# A nanobody against a clan AA aspartic protease

The target, a clan AA aspartic protease from the Cyanobacteriota/Melainabacteria group, or possibly one domain of it: MYLRKTKSITGQFDEAGRVLLPVTLMASDGFELIVEALVNLEFTGALVLPESLARSIGWRCLGARRVQIGNHVELLHHYIGVMSLGGTTQTVVALGSYRNVAEVGHKLLSGRRLTVDFARQSVIVEEVV

The starting binder, a 122-residue nanobody (VHH): QVQLVESGGGSVQPGESLRLSCQASGRIPNVVIMAWYRQAPGKQRELVARINSDGGTSYGDSAWGRFTISRDNTRNTVYLQMTSLNVEDTAVYYCNGLVSSGAKLSEIDDYWGRGTQVTVSS

Folding the sequences together gives this model.
Amino acid sequence: MYLRKTKSITGQFDEAGRVLLPVTLMASDGFELIVEALVNLEFTGALVLPESLARSIGWRCLGARRVQIGNHVELLHHYIGVMSLGGTTQTVVALGSYRNVAEVGHKLLSGRRLTVDFARQSVIVEEVV
Amino acid sequence: QVQLVESGGGSVQPGESLRLSCQASGRIPNVVIMAWYRQAPGKQRELVARINSDGGTSYGDSAWGRFTISRDNTRNTVYLQMTSLNVEDTAVYYCNGLVSSGAKLSEIDDYWGRGTQVTVSS
Repeated sequence: MYLRKTKSITGQFDEAGRVLLPVTLMASDGFELIVEALVNLEFTGALVLPESLARSIGWRCLGARRVQIGNHVELLHHYIGVMSLGGTTQTVVALGSYRNVAEVGHKLLSGRRLTVDFARQSVIVEEVV
Repeated sequence: QVQLVESGGGSVQPGESLRLSCQASGRIPNVVIMAWYRQAPGKQRELVARINSDGGTSYGDSAWGRFTISRDNTRNTVYLQMTSLNVEDTAVYYCNGLVSSGAKLSEIDDYWGRGTQVTVSS
């Protein structure tokens, strides 16, 4: 259970010790869901969603574009939709992933402070004002 | 692995009601969305109803006002109560689940049942 403060959210560690943040995805009819997304500091975009999830919430597909992944280029669908992180709602473009992993990257974390404390087992994201 | 098994389909007359059930089996640590879809002959599969982990729901246009999705968290079962059925509701109804798995909570897997037939005819 998260303690709620304005502009602050609590993340968590998965069993493998990776850092997760809860993000709220919004459909156009007001349907919402919260997913635990992996923080990937090497990803410069905003959001990666499993293809099935992006389609299930009805985010609009903008088509496929070439995306550099490691040493190769993949053709990935791009989806546009509305999401919330820490009470801040925004429109984002997400990459569709066939690896079925939800991820958060640099673009979504810009302007925020991510604090990961391994000793205390805490993950906090807050808006820097 | 998760298995989704639908039940409750059958033949009914227009105006009657039917309740579909979707039982999830296997180890399911976190359900993200459960949904009902349907596909009539010659038509594309369409969303009927969906429910999130907090109990929030939404409905496709064809189901609005007549169908109710609900969830029994203790049984890992999702229901679709259908009322005021008409011939256009004849279709195979599929249970769909998006489930985050075990140690990798960011990994969200997509599961489909095999479907249950609903036939509405005089």

Residues are numbered sequentially along each chain, not by an antibody scheme. Nothing here was measured; every structure and outcome was computed.

The site lay mainly on target strands, with adjoining loops and a helix. The binder's CDR1 and CDR2 loops gathered around target Asp29, Phe31 and Leu33. CDR3 ran from target Glu15 and Leu20, past Val35 to Leu38 and the backbone of Asn100 and Ala102, to the helix at Ser52 and Leu53. Each design was made from the best one so far, called the parent, and compared with it. Substitutions were carried forward only when they improved the prediction.

## CDR2 and its neighbours around target Phe31

The Ile33→Glu/Arg50→Tyr/Ser58→Lys/Ile108→Asn variant was predicted to be a much weaker binder than the parent. In the parent, binder Ile33 lay against target Phe31 and Leu33, and binder Ile108 against target Val35. Binder Arg50 and Ser58 held target Asp29 through a salt bridge and a hydrogen bond. The variant had no reliable pose. Making hydrophobic contacts polar and removing the salt bridge were both plausible costs, but their effects could not be separated.

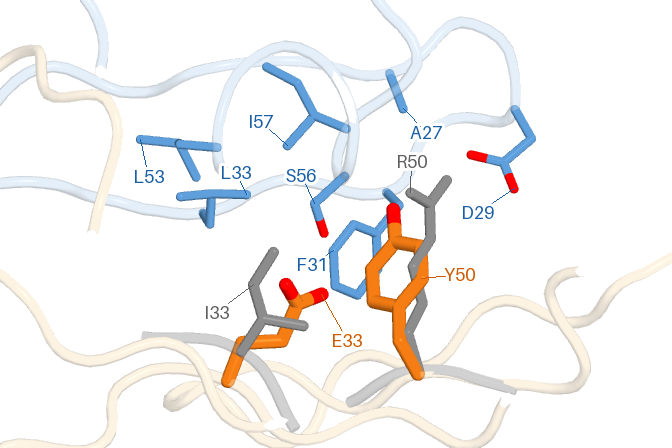
Arg50→Tyr and Ile33→Glu laid onto the parent's pose, with old side chains gray, new ones orange, and target residues, including Asp29, Phe31 and Leu33, blue. The close-ups each come from a single predicted structure, whose polar contacts are dashed; the text follows the consensus of the predictions, so the two can differ.

The Arg50→Tyr/Ile51→Asn/Ala103→His/Ser106→Tyr variant, set against the parent, was modelled as a far weaker binder. Binder Ile51 had only grazed target Phe31, while binder Ala103 and Ser106 had rested on target Glu15 and Leu38, respectively. This design could not be placed with confidence either. It again removed the arginine that paired with target Asp29, though any of the substitutions might have contributed.

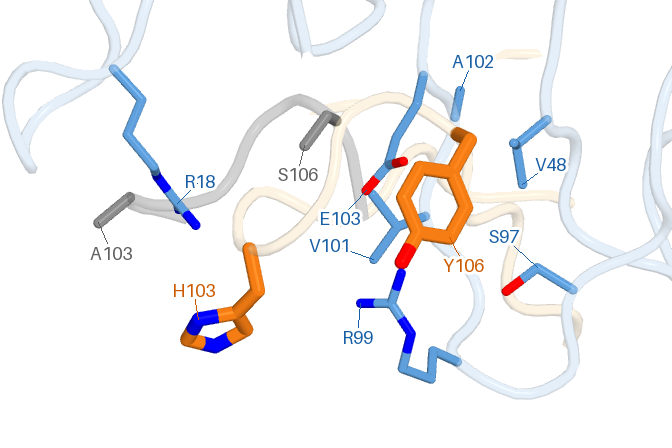
Ser106→Tyr and Ala103→His laid onto the parent's pose, with target Arg18, Val101, Ala102 and Glu103.

Ser58→Thr was predicted to render the binder much less potent at binding than the parent. The serine had hydrogen-bonded to target Asp29 while lying against target Phe31. Threonine kept a hydroxyl, yet no dependable pose emerged, suggesting that its branching methyl group fitted poorly beside the aromatic ring.

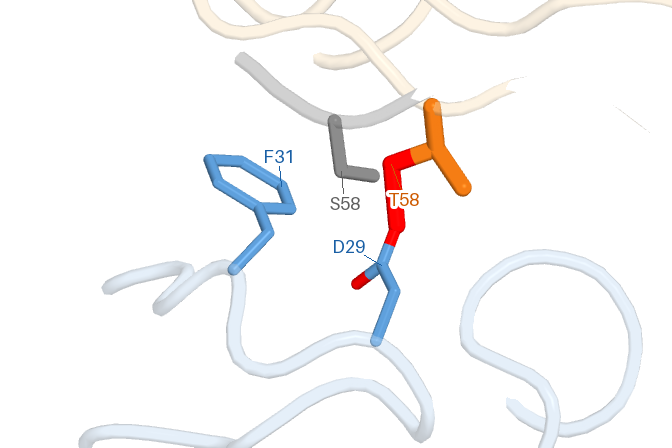
Ser58→Thr beside target Asp29 and Phe31.

The Gly56→Tyr variant was computed to be a much weaker binder than the parent. Where the glycine had just brushed target Phe31, the tyrosine lay on target Gly30 and Phe31 and hydrogen-bonded to the Gly30 backbone. Elsewhere, binder Leu105 lost contact with target Leu20. The local gains did not explain the result; CDR2 may have depended on glycine's backbone freedom.

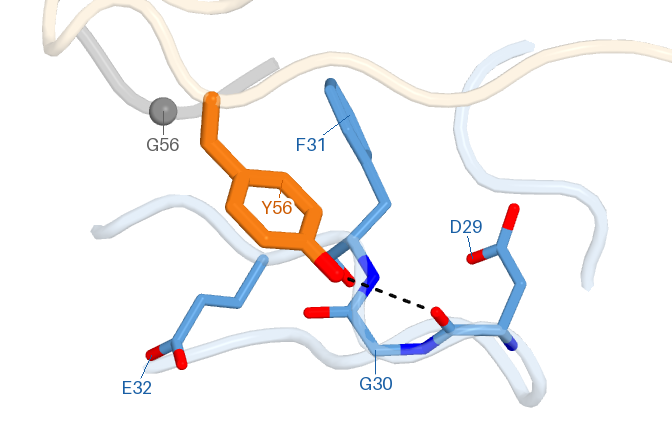
Gly56→Tyr with target Asp29, Gly30, Phe31 and Glu32.

The Ser58→Ala variant, set against the parent, was expected to bind far more weakly. Alanine removed the hydroxyl that had reached target Asp29, and the complex became uncertain. Together with the threonine result, this suggested that the position preferred a polar side chain with no branch next to the backbone.

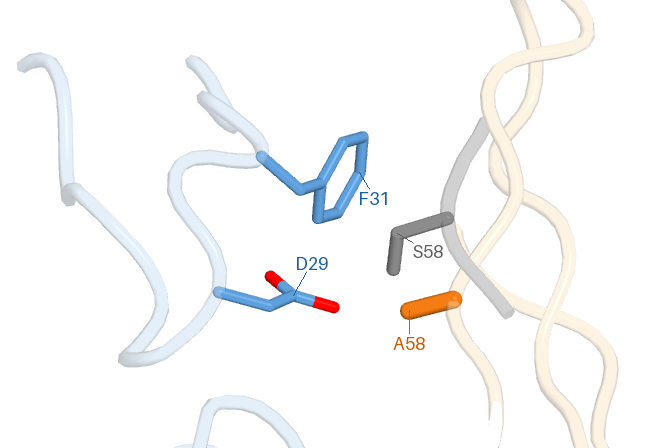
Ser58→Ala beside target Asp29 and Phe31.

## CDR3 along the target's strands and helix

Thr57→Ser/Leu98→Tyr/Ser106→Tyr/Glu107→Pro left the binder about as potent as the parent in predicted binding. Binder position 57 still only skimmed target Phe31. Binder Tyr98 kept the contact with target Leu53 and added hydrogen bonds to target Ser52. Binder Tyr106 left target Leu38 and Ala102 for Asn100, which binder position 107 no longer touched.

The pose shifted, so that binder Ala103 took over the contacts with target Leu38 and Ala102, and binder Leu105 exchanged target Leu20 for Val35. Binder Ile108 lost both target Val35 and its backbone bond to target Asn100. Gains and losses apparently cancelled, and the starting design remained the parent.

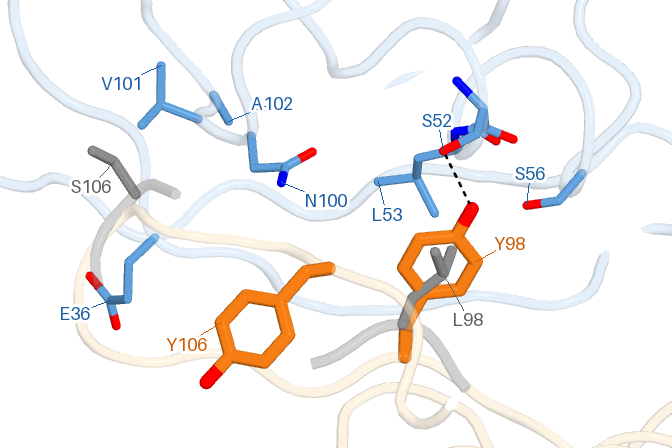
Leu98→Tyr and Ser106→Tyr with target Ser52, Leu53, Asn100 and Ala102.

The Ser106→Asn variant was predicted to be a stronger binder than the parent. Serine had touched target Leu38 and shared a backbone hydrogen bond with target Ala102; asparagine instead settled against target Leu20 and Glu36. Binder Lys104 replaced Leu105 on target Leu20. At the helix, binder Ile33 reached target Ser56, and binder Arg50 bonded to the backbone of target Ile57. A slightly longer neutral side chain seemed to seat the whole binder better. This design became the parent.

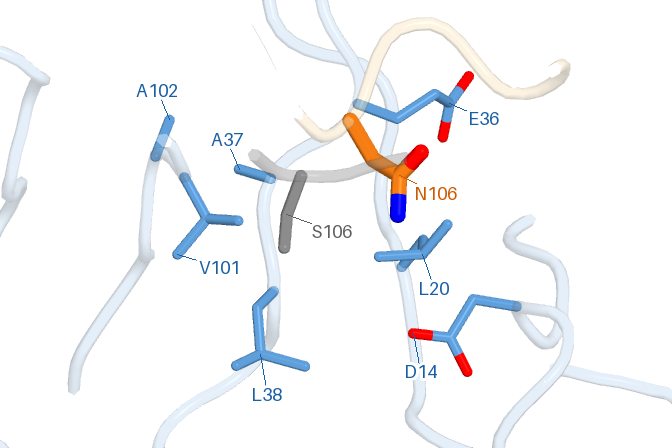
Ser106→Asn among target Leu20, Glu36, Leu38 and Ala102.

The Leu98→Glu/Lys104→Pro/Ile108→Asn/Asp110→Asn variant, set against the new parent, was modelled as a much weaker binder. Binder Leu98 and Asp110 had rested on the target helix, binder Lys104 on target Asp14 and Leu20, and binder Ile108 on target Val35. No trustworthy pose remained. Placing charged or polar groups against target Leu53 and Val35 could have been costly, as could removing the lysine beside an aspartate.

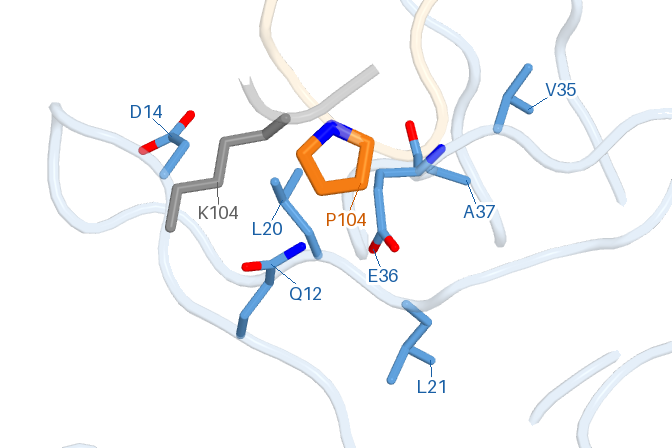
Lys104→Pro laid onto the parent's pose, near target Gln12, Asp14 and Leu20.

Ser101→Arg/Ala103→Pro/Lys104→Pro/Glu107→Asp was expected to render the binder far less potent at binding than the parent. Binder Pro104 lost target Leu20 and scarcely reached Asp14, while binder Pro103 lost a faint contact with target Glu15. The shorter binder Asp107 only brushed target Asn100 and Val101, where glutamate had rested on Asn100. Binder Arg101 added just a glancing touch of the same asparagine. The loop seemed to have loosened along its length.

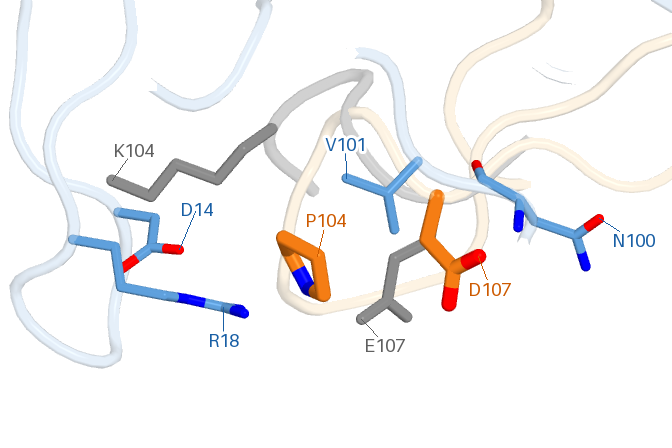
Lys104→Pro and Glu107→Asp with target Asp14, Arg18, Asn100 and Val101, the parent laid onto the variant's pose.

The Gly56→Ser/Thr57→Ile/Leu98→Asp/Ile108→Phe variant was computed to be a much weaker binder than the parent. Both CDR2 residues had been at the fringe of target Phe31. In CDR3, aspartate brought a charge to where leucine had covered target Leu53 and Ser56, and phenylalanine may have been too bulky beside target Val35. With no reliable pose, these explanations stayed tentative.

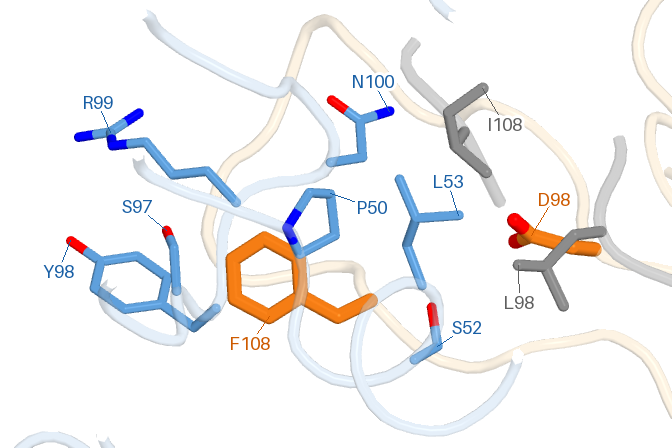
Ile108→Phe and Leu98→Asp laid onto the parent's pose, with target Pro50, Ser52, Leu53 and Asn100.

The Asp110→Glu variant, set against the parent, was predicted to be a stronger binder. Glutamate kept the contact with target Ser52 and added a salt bridge to target Arg55. Its extra methylene probably let the same negative charge reach a partner that aspartate had missed. Glu110 joined Asn106 in the parent.

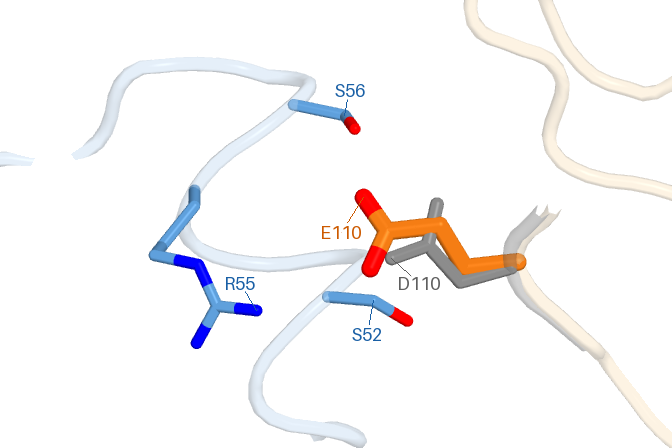
Asp110→Glu beside target Ser52, Arg55 and Ser56.

Pro29→Ser/Ala103→Pro/Lys104→Phe/Leu105→Pro was predicted to render the binder more potent at binding than the parent. Binder position 29 made no lasting contact before or after. Binder Pro103 settled onto target Glu15, and binder Pro105 onto target Leu20 and Glu36, where their predecessors had hardly engaged. Binder Phe104 lay on target Asp14 and Ala16, whereas lysine had spread over target Gln12, Phe13, Asp14 and Leu20.

The unchanged binder Asn106 gained a hydrogen bond to target Arg18 and contacts with target Ala37 and Leu38, although some contacts with target Ser56 and Ile57 were lost. The prolines may have stiffened CDR3 in a shape that suited the strands, but no single substitution could be credited. All four were carried forward.

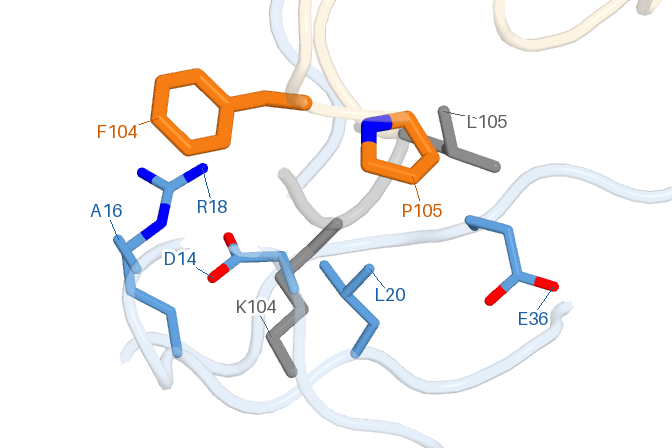
Lys104→Phe and Leu105→Pro with target Asp14, Ala16, Leu20 and Glu36, the parent laid onto the variant's pose.

## The CDR1 and CDR2 side

The Arg50→Pro variant was modelled as a far weaker binder than the parent. The arginine had formed a salt bridge with target Asp29, lain against target Phe31 and hydrogen-bonded to the backbone of target Ser56. Proline offered neither charge nor reach and may also have distorted the binder's strand. No convincing pose was found.

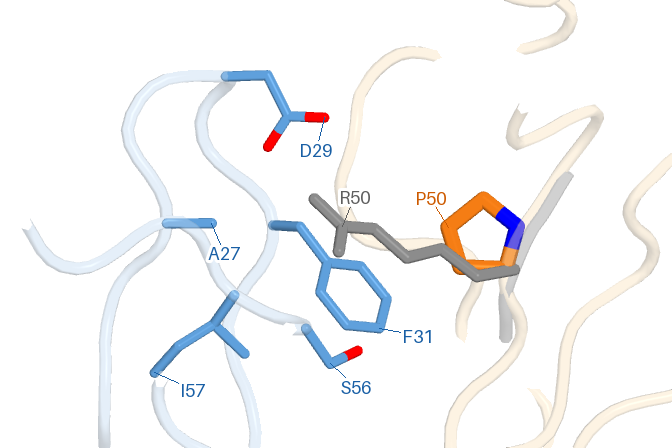
Arg50→Pro laid onto the parent's pose, with target Asp29, Phe31 and Ser56.

The Ser58→Asn variant, set against the parent, was predicted to be a roughly equivalent binder. Asparagine stayed on target Phe31 but made no hydrogen bond to target Asp29, so that bond appeared dispensable, at least in this parent. Unlike alanine and threonine, which were tried in the starting design, asparagine shared both serine's polarity and its unbranched beta carbon. The parent kept Ser58.

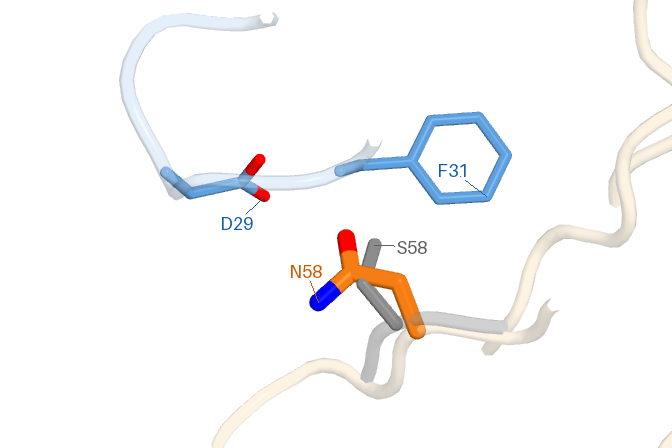
Ser58→Asn beside target Asp29 and Phe31.

Arg27→Gln was expected to leave the binder about as potent at binding as the parent. Neither side chain at this CDR1 position made a persistent contact with the target, which probably explained why losing the charge mattered little. The substitution was not kept.

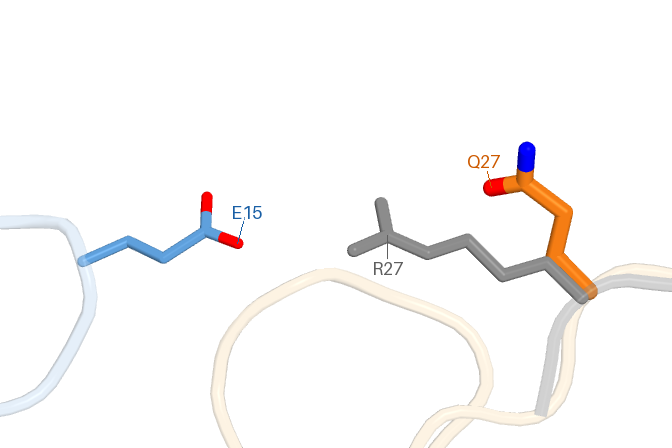
Arg27→Gln shown with target Glu15.

## CDR3 between target Leu20 and Ser52

The Asn106→Lys variant was computed to be a much weaker binder than the parent. Asparagine had nestled among target Leu20, Ala37, Leu38 and Ala102, hydrogen-bonding to target Arg18 and the Ala102 backbone. Lysine kept only Leu20. Binder Phe104 also lost target Ala16, and binder Pro105 lost target Leu20 and Glu36, although binder Leu98 regained target Ser56. A long, positive side chain near target Arg18 probably pushed this stretch of the loop out of place.

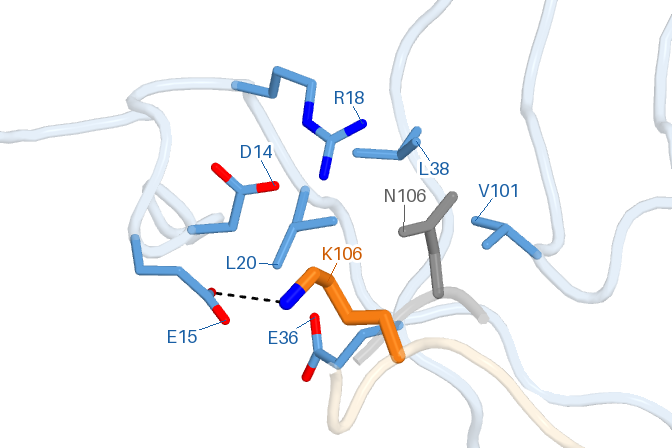
Asn106→Lys among target Arg18, Leu20, Glu36 and Leu38.

The Ile33→Leu/Phe104→Lys/Pro105→Tyr/Asn106→Val variant, set against the parent, was predicted to be a weaker binder. Binder Leu33 preserved the contacts with target Phe31 and Leu33. Binder Lys104 only grazed target Phe13 and Asp14, and binder Tyr105 hardly met target Glu36. Binder Val106 fitted against target Leu20, Leu38 and Val101 but lacked asparagine's hydrogen bonds, while binder Glu107 regained target Asn100. The contacts pointed to positions 104 to 106 as the likely source of the loss.

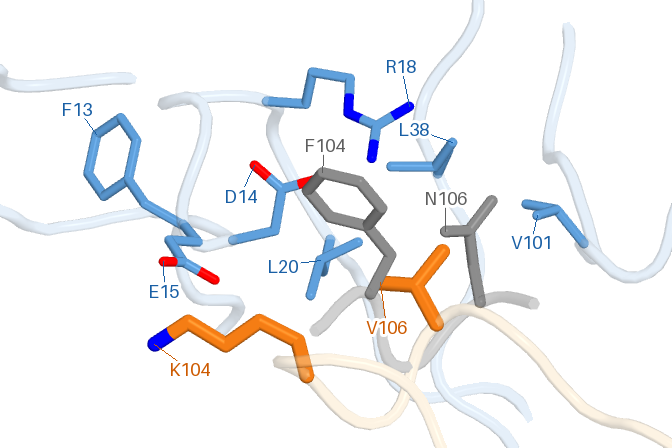
Asn106→Val and Phe104→Lys with target Asp14, Arg18, Leu20, Leu38 and Val101.

Glu110→Asp left the binder about as potent as the parent in modelled binding. Both residues lay against target Ser52. The salt bridge to target Arg55 was no longer seen in this parent, which may be why reversing an earlier gain now cost so little. Glu110 was retained.

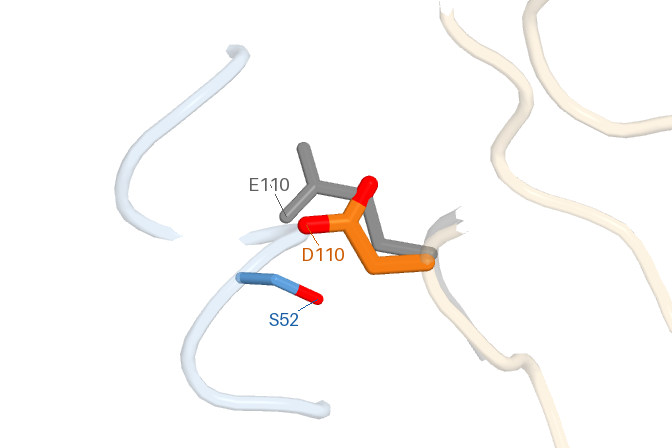
Glu110→Asp beside target Ser52.

## The whole interface

The best design carried Pro29→Ser/Ala103→Pro/Lys104→Phe/Leu105→Pro/Ser106→Asn/Asp110→Glu. It was predicted to bind far more strongly than the starting nanobody, and its interface was modelled with confidence.

Its sequence: QVQLVESGGGSVQPGESLRLSCQASGRISNVVIMAWYRQAPGKQRELVARINSDGGTSYGDSAWGRFTISRDNTRNTVYLQMTSLNVEDTAVYYCNGLVSSGPFPNEIDEYWGRGTQVTVSS

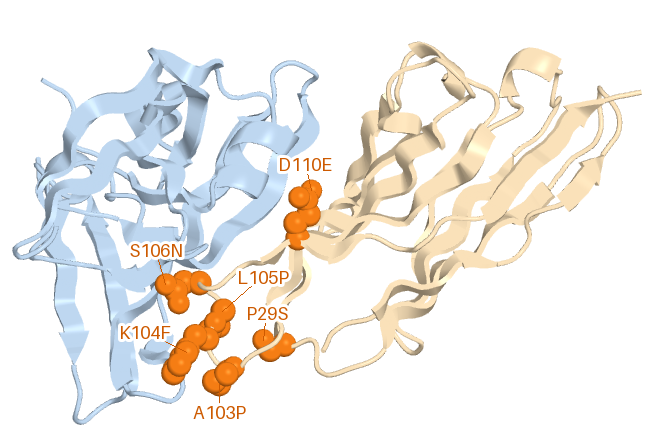
The whole final complex, with the target pale blue, the binder pale orange, and side chains that differ from the start as orange spheres.

Around target Asp29, Phe31 and Leu33, the predictions favored keeping the binder's original arrangement: aliphatic residues at 32 and 33, asparagine at 52 to bond with the target backbone, and arginine at 50 for its salt bridge and packing. Glycine was preferred to tyrosine at binder position 56. Position 58 accepted serine or asparagine, while threonine and alanine fared badly.

In CDR3, they favored a compact, neutral hydrogen-bonding residue at 106, with asparagine the best tried, preceded by Pro103, Phe104 and Pro105 as a group. Binder Leu98 and Ile108 supplied hydrophobic contacts to target Leu53 and Val35. Glutamate at binder position 110 had an advantage over aspartate only when it reached target Arg55.

The predictions argued against proline at binder position 50 and lysine at 106. They also disfavored acidic residues at 33 or 98, proline at 104, and asparagine or phenylalanine at 108, though that evidence came only from designs with several substitutions.